Side-chain changes in a minibinder against an SCP2 domain

The starting design is a 65-residue minibinder that lays two helices against its target, an SCP2 domain-containing protein from Micromonosporaceae.

Starting design: EKLRLRFKTEEQKALLKRKAEYFKARFSAIRDLFGKIDEDEFERLYAEAAEDLAAAMRERMELNA

Target, possibly one domain of a larger protein: MSEATTAFFKDLERRGYEPLLMKTTGTVRFDLHEGAHTTHWFVRIDRGQLRVSREDLKADATIGLSPALFEELAAGRKHGIAASLRGDLTVSGDPRLFVQVERLFPGDPHSRGPRPAFEREVR

Co-folded model of the target and the binder:
Amino acid sequence: MSEATTAFFKDLERRGYEPLLMKTTGTVRFDLHEGAHTTHWFVRIDRGQLRVSREDLKADATIGLSPALFEELAAGRKHGIAASLRGDLTVSGDPRLFVQVERLFPGDPHSRGPRPAFEREVR
Amino acid sequence: EKLRLRFKTEEQKALLKRKAEYFKARFSAIRDLFGKIDEDEFERLYAEAAEDLAAAMRERMELNA
Repeated sequence: MSEATTAFFKDLERRGYEPLLMKTTGTVRFDLHEGAHTTHWFVRIDRGQLRVSREDLKADATIGLSPALFEELAAGRKHGIAASLRGDLTVSGDPRLFVQVERLFPGDPHSRGPRPAFEREVR
Repeated sequence: EKLRLRFKTEEQKALLKRKAEYFKARFSAIRDLFGKIDEDEFERLYAEAAEDLAAAMRERMELNA
């Protein structure tokens, strides 16, 4: 499991609240497929409050992708909208929730997504 | 029309890239209206754009499956 992936989810949990998701309630599971292994990250959103766990439960939206692609998204080198249209990731369940969760990634110009703590910029 | 997408890999890549730019610009434009329009209207515009993206993803993913 990549350090970038772990850092992204730890930052989400530490952030705790995302105002861009204040009207969002739902669950999103990321399934990272790496050969014979699948890693699960479960994100609960309750009117902007974020909780992250390793629960293997059915979510309102499930996003399947490679760990390498996730790393690119988490670093802001690629964008989830573009990746979804290229077919590089799969979405099952509620696709509206997938779009809402994009606000957590640094590629969104309005996002306050994870950046190195020493280099965070106020938007 | 799906037939215009036959086996022109570079044209397909360019089209998908432009669709991605379109949706990113559309979401950015809606986000820039925050605080300038009614909050309920903001959420409606965002939801409509999300539904349009979801439809595009379903069509693309079905072709890839």

The binder's Phe27, Tyr46, Leu53 and Met57 cover a largely hydrophobic target surface that includes Ile81, Leu85, Phe98 and Val99. Its Asp40 and Glu51 form salt bridges with target Lys23 and Arg96, respectively. All structures and outcomes here come from model predictions, not from experiments. Each design makes its changes in the best binder so far, called the parent, and is compared with it.

1. What happens with Tyr46→Ser, which removes a helix 2 ring lying against target Val99 and Arg103? The design ranks worse. It cannot be placed reliably on the target, so its contacts are unknown, but serine is probably too small to cover the surface that tyrosine does.

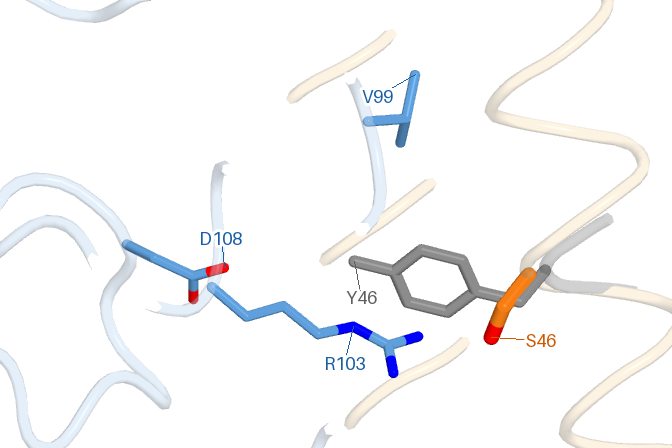
Tyr46→Ser, overlaid on the parent's pose, with the old side chain gray, the new one orange and target Val99, Arg103 and Asp108 blue. Only one of the repeated predictions is pictured each time, with dashes for its possible hydrogen bonds; a bond that most other predictions lack is treated as absent in the text.

2. How does Asp32→Phe fare in helix 1, where the aspartate hydrogen-bonds to target His110? The change is predicted to be neutral and is not kept. Phenylalanine finds no lasting partner, while binder Ala20 and Phe23 pick up contacts with target Leu85. The hydrogen bond appears dispensable.

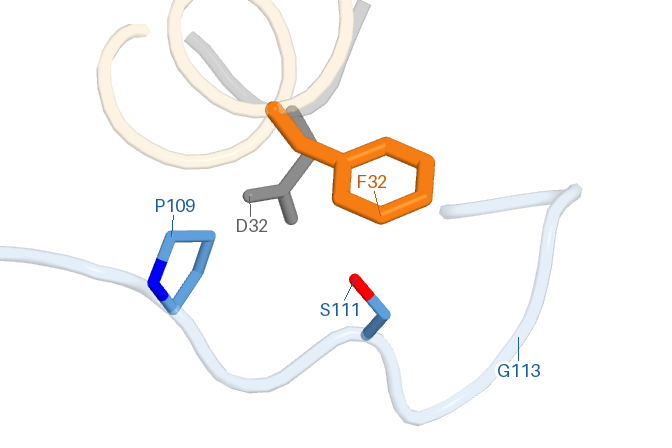
Asp32→Phe near target Pro109, Ser111 and Gly113, with the parent overlaid on the new pose.

3. Lys17, in helix 1, has no persistent contact with the target, so what does reversing its charge with Lys17→Asp do? The modelled interface improves, and this design becomes the parent. The binder shifts, and both Asp17 and its neighbour Glu21 form salt bridges with target Arg86. Binder Ala20 now meets target Leu85 and Arg86, although Glu51 loses its bridge to target Arg96. An acid probably suits this spot because it attracts an arginine that lysine would repel.

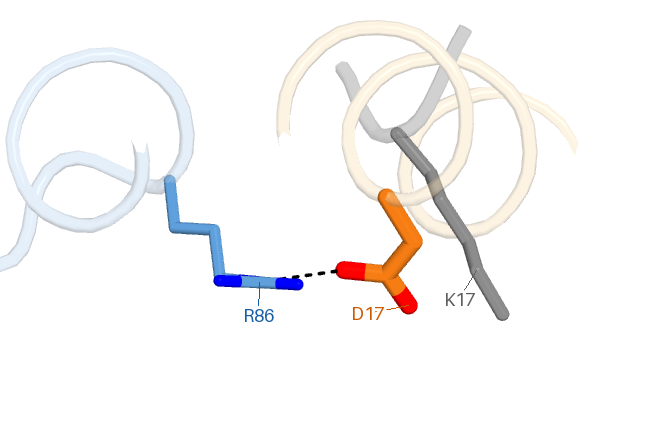
Lys17→Asp beside target Arg86.

4. What follows from Leu53→Trp, which enlarges a helix 2 residue resting on target Ile81 and Leu85? The design is predicted to bind better and is carried forward. Tryptophan keeps both contacts, reaches target Pro95, Phe98 and Val99, and hydrogen-bonds to Ser84. Binder Tyr46 gains a hydrogen bond to the backbone of target Val99, and the Glu51 bridge returns. The broad indole seems to fill this hydrophobic patch more completely while offering an NH group to the serine.

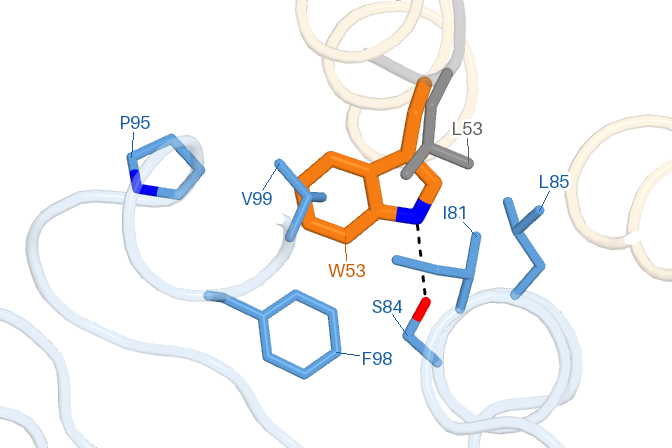
Leu53→Trp among target Ile81, Ser84, Leu85, Pro95, Phe98 and Val99.

5. With Asp32 now only grazing target Ser111, does Asp32→Gly matter? The ranking hardly moves, and the parent stays. Glycine makes no regular contact with the target, though binder Glu39 comes against target Lys23. The aspartate side chain apparently contributes little.

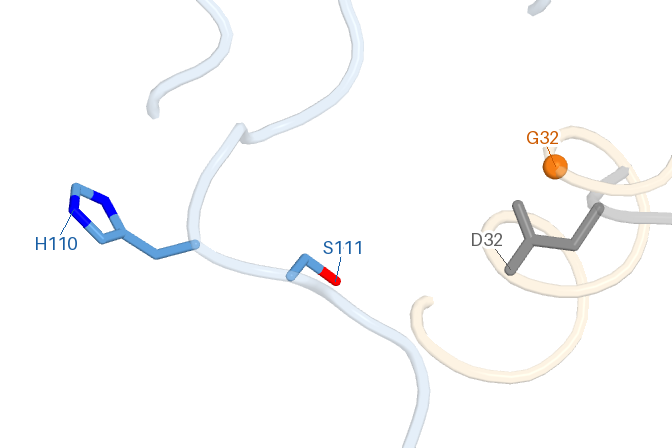
Asp32→Gly near target His110 and Ser111.

6. What is the effect of Glu39→Asp, which shortens a helix 2 acid lying against target Met22? It is predicted to be tolerated, but is not adopted. Aspartate still reaches Met22, which suggests that either length of side chain serves here.

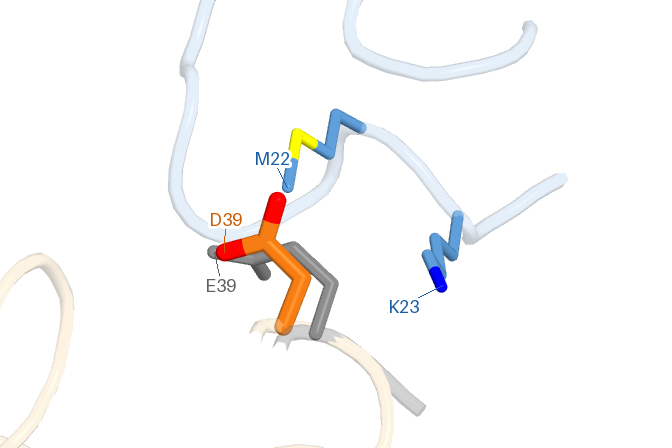
Glu39→Asp beside target Met22 and Lys23.

7. Glu43, in helix 2, leans on target Lys23 and forms a salt bridge with target Arg103, so how does Glu43→His compare? It ranks worse than the parent. Histidine preserves the Lys23 contact but not the bridge. Between two basic target residues, a mostly uncharged ring is probably a poor substitute for a carboxylate.

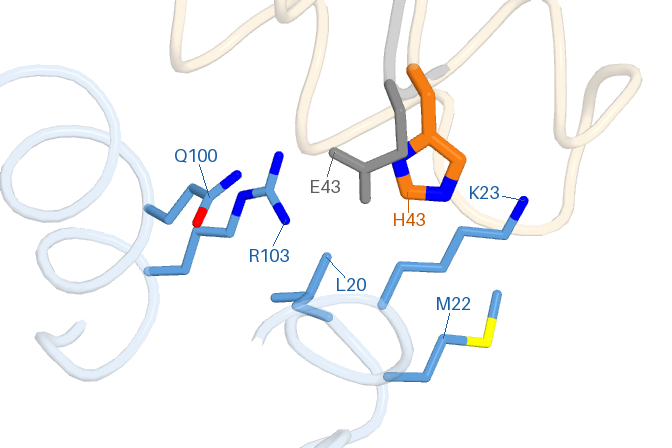
Glu43→His with target Leu20, Met22, Lys23, Gln100 and Arg103.

8. What if Phe34→Met, at a loop residue touching target Pro19, Leu20 and Met22, accompanies Glu39→Asp, next to that same Met22? The modelled interface deteriorates. Asp39 holds its contact, but Met34 touches only Leu20. Binder Arg31 also leaves target Leu20, and Tyr46 loses its hydrogen bond to target Val99. Since Glu39→Asp alone is neutral in this parent, the likely cause is the missing ring, whose flat face spans more of the target loop than methionine does.

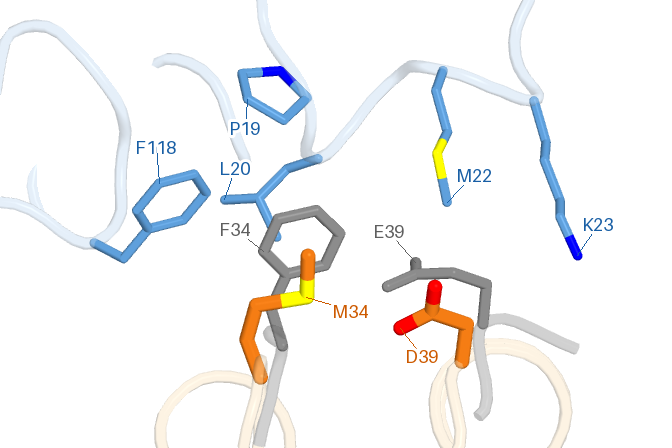
Phe34→Met and Glu39→Asp with target Pro19, Leu20, Met22, Lys23 and Phe118.

9. How does the binder respond to Arg60→Leu, at a helix 2 residue that lies against target Leu85 and hydrogen-bonds to its backbone? The design ranks about level with the parent, which is retained. Leucine cannot make the hydrogen bond and only brushes Leu85, so the arginine's contacts seem to carry little weight.

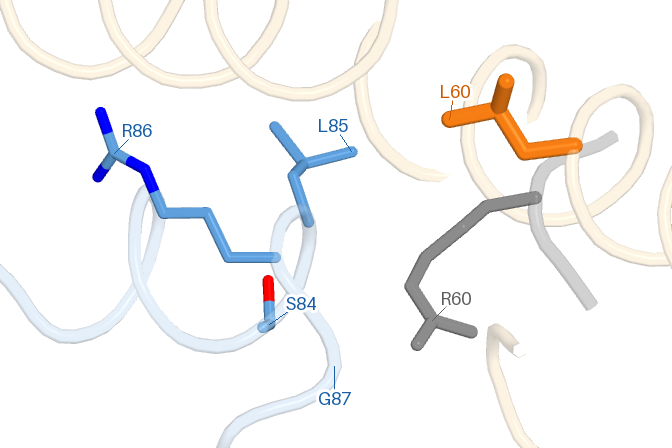
Arg60→Leu near target Ser84, Leu85, Arg86 and Gly87.

10. What comes of pairing Asp32→Lys, where the aspartate skims target Ser111, with Phe34→Met, where the ring covers target Pro19, Leu20 and Met22? Together they are predicted to be deleterious. Lys32 has no stable partner, Met34 again reaches only Leu20, and binder Glu51 parts from target Arg96. Neither change is tested alone, but the resemblance to design 8 points toward the loss of Phe34.

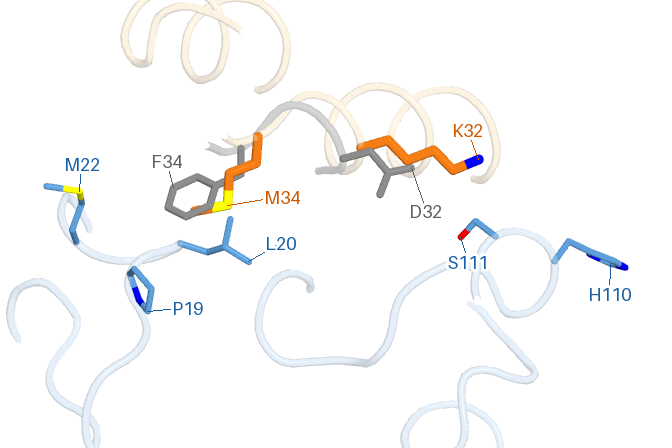
Asp32→Lys and Phe34→Met with target Pro19, Leu20, Met22, His110 and Ser111.

11. Asp40, in helix 2, forms a salt bridge with target Lys23, so where does Asp40→Tyr leave the design? The predicted effect is neutral, and the parent stands. Tyrosine makes no sustained contact, and the bridge from binder Glu51 to target Arg96 also goes. Neither bridge appears essential, perhaps because water competes well for these charges.

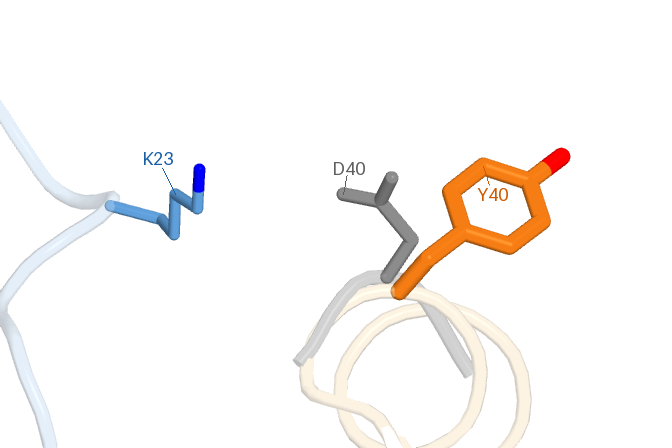
Asp40→Tyr beside target Lys23.

12. What does Ala20→Ile do where helix 1 sits against target Ala82 and Arg86? This design is predicted to bind worse. Isoleucine keeps those contacts and, like binder Leu16, comes against target Leu85, while binder Lys24 pairs with target Asp108. However, Glu21 loses its salt bridge to target Arg86. The branched side chain may disturb the fit around that arginine, at a cost the added contacts do not repay.

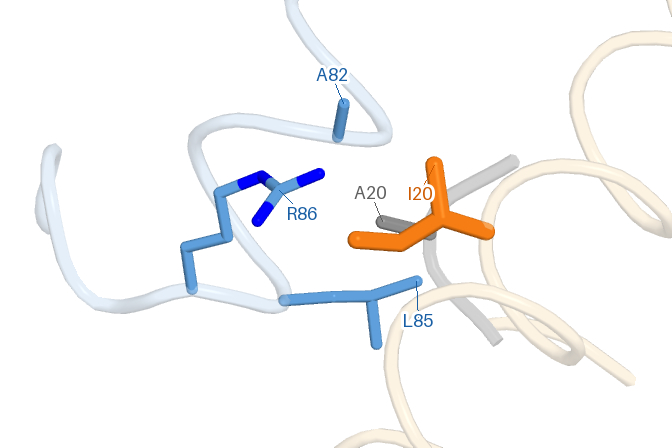
Ala20→Ile with target Ala82, Leu85 and Arg86.

13. How do Lys2→Thr and Leu16→Ser act together, given that Lys2, in the N-terminal loop, has no settled contact and Leu16, in helix 1, just grazes target Leu85? The pair is predicted to be advantageous, and both changes pass into the new parent. The pose shifts and Thr2 hydrogen-bonds to target Ser92. Binder Leu3 forms a backbone-to-backbone hydrogen bond with target Val91, while Arg4 and Leu5 meet target Thr90 and Leu85, respectively. Ser16 still only grazes Leu85, and binder Arg60 no longer rests on it. The gain plausibly comes from the N-terminus lining up along the target strand, though it cannot be assigned to either change alone.

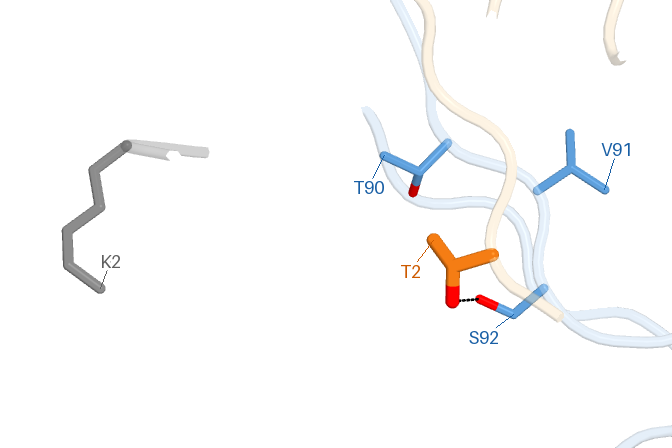
Lys2→Thr beside target Thr90, Val91 and Ser92, with the earlier binder overlaid on the new pose.

14. Tyr46 lies across target Val99 and Arg103 and hydrogen-bonds to the Val99 backbone, so what results from Tyr46→Asn? The design ranks worse. Asparagine retains only a glancing contact with Arg103. Taken with the serine in design 1, this suggests that a small polar group cannot replace the reach and surface of the ring.

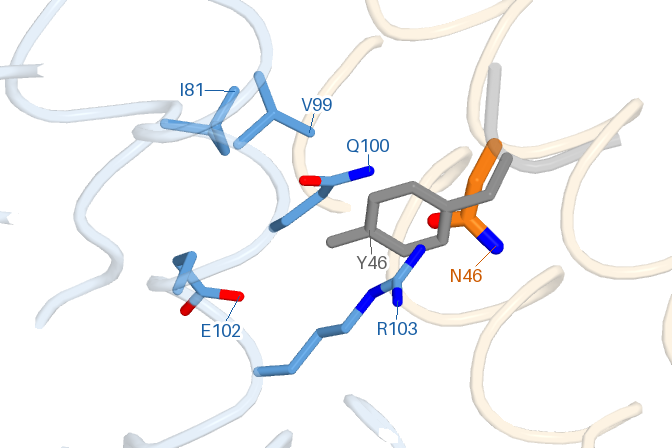
Tyr46→Asn with target Ile81, Val99, Gln100, Glu102 and Arg103.

15. What about Met57→Leu, an exchange of hydrophobic residues where helix 2 meets target Ser84 and Leu85? The change is predicted to be damaging. Leucine keeps only Leu85, and binder Leu3, Arg4 and Leu5 lose their target contacts, although Arg60 returns to target Leu85. Methionine's flexible, unbranched chain may fit in a way that lets the N-terminal loop settle.

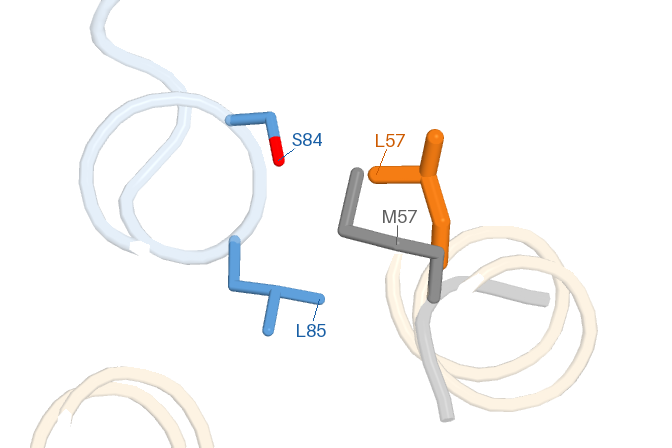
Met57→Leu beside target Ser84 and Leu85.

16. How does Phe7→Ile turn out, at a loop position where the ring rests on target Arg86? It ranks far worse than the parent, and no dependable pose emerges. There are no new contacts to explain the drop, but an aromatic face can lie flat against arginine in a way that isoleucine cannot, which may matter here.

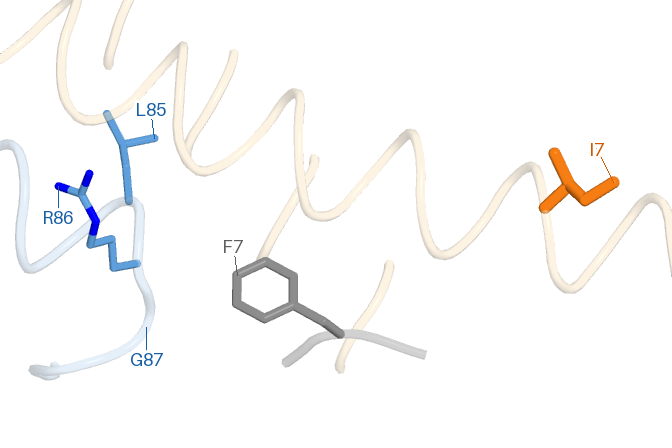
Phe7→Ile, overlaid on the parent's pose, near target Leu85, Arg86 and Gly87.

17. Asp32 has no consistent target contact in the current parent, so what does Asp32→Arg bring? The change is predicted to be beneficial, and the design becomes the parent. Arginine lies against target Pro114. Phenylalanine, glycine and lysine find no such partner in earlier parents, so the gain may reflect arginine's reach and flat guanidinium group in this pose more than positive charge itself.

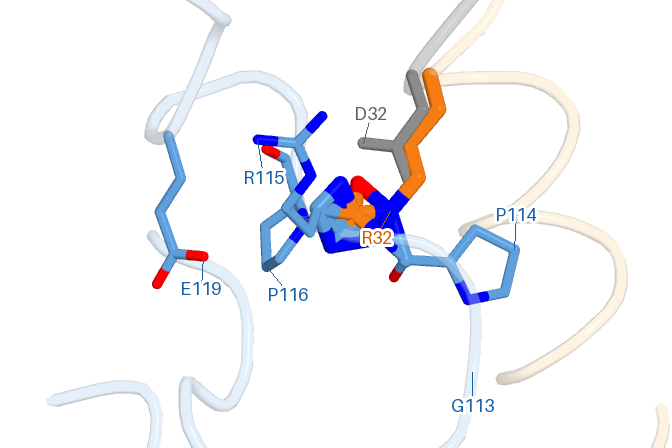
Asp32→Arg with target Gly113, Pro114, Arg115, Pro116 and Glu119.

18. What happens when Phe7→Gln puts a polar side chain in place of the ring on target Arg86? The design is predicted to bind far worse, and its position on the target is too uncertain to read contacts from. With both a hydrophobic and a polar replacement faring so poorly, the aromatic ring seems to be what counts, whether for covering Arg86 or for shaping the binder's loop.

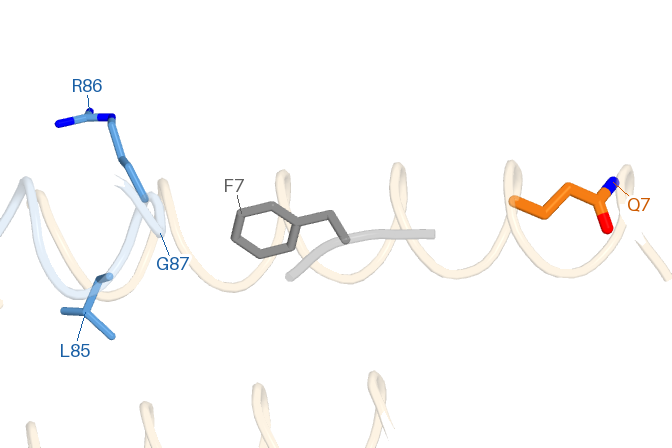
Phe7→Gln, overlaid on the parent's pose, near target Leu85, Arg86 and Gly87.

The best binder overall is design 17, which carries Lys2→Thr, Leu16→Ser, Lys17→Asp, Asp32→Arg and Leu53→Trp. It ranks far better than the starting design, and its interface is predicted with confidence.

Final design: ETLRLRFKTEEQKALSDRKAEYFKARFSAIRRLFGKIDEDEFERLYAEAAEDWAAAMRERMELNA

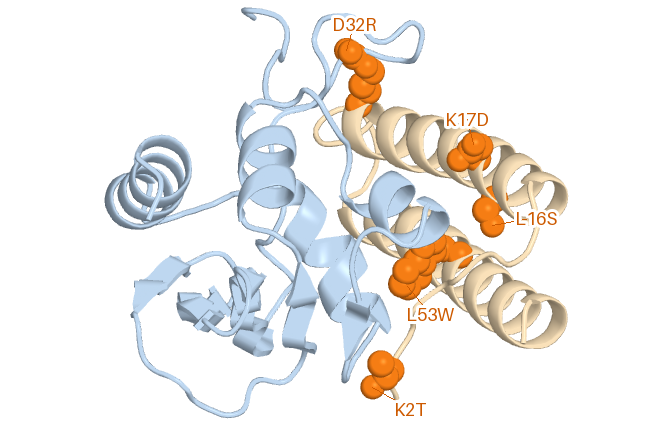
The whole final complex, with the target pale blue, the binder pale orange and the side chains that differ from the start as orange spheres.

Against this target, the predictions favor a binder built around aromatic side chains. Trp53 fills the target patch around Ile81, Leu85 and Phe98, and Tyr46 covers target Val99 and Arg103. Phe7, whose replacement costs the most, rests on target Arg86. Phe34 appears to be needed over target Pro19, Leu20 and Met22, though that evidence comes from paired changes.

They also favor acids facing the target's arginines, with binder Asp17 and Glu21 at Arg86 and binder Glu43 at Arg103. Further gains come with Arg32 against target Pro114, and with Thr2 and Ser16 together, which accompany an N-terminus lying along the target strand from Thr90 to Ser92.

The changes to avoid, on these predictions, are removing those aromatic rings, giving up the acid at position 43, adding bulk at Ala20 and replacing Met57 with a branched residue such as leucine. Binder positions 39, 40 and 60 tolerate the changes tried and look freer to vary.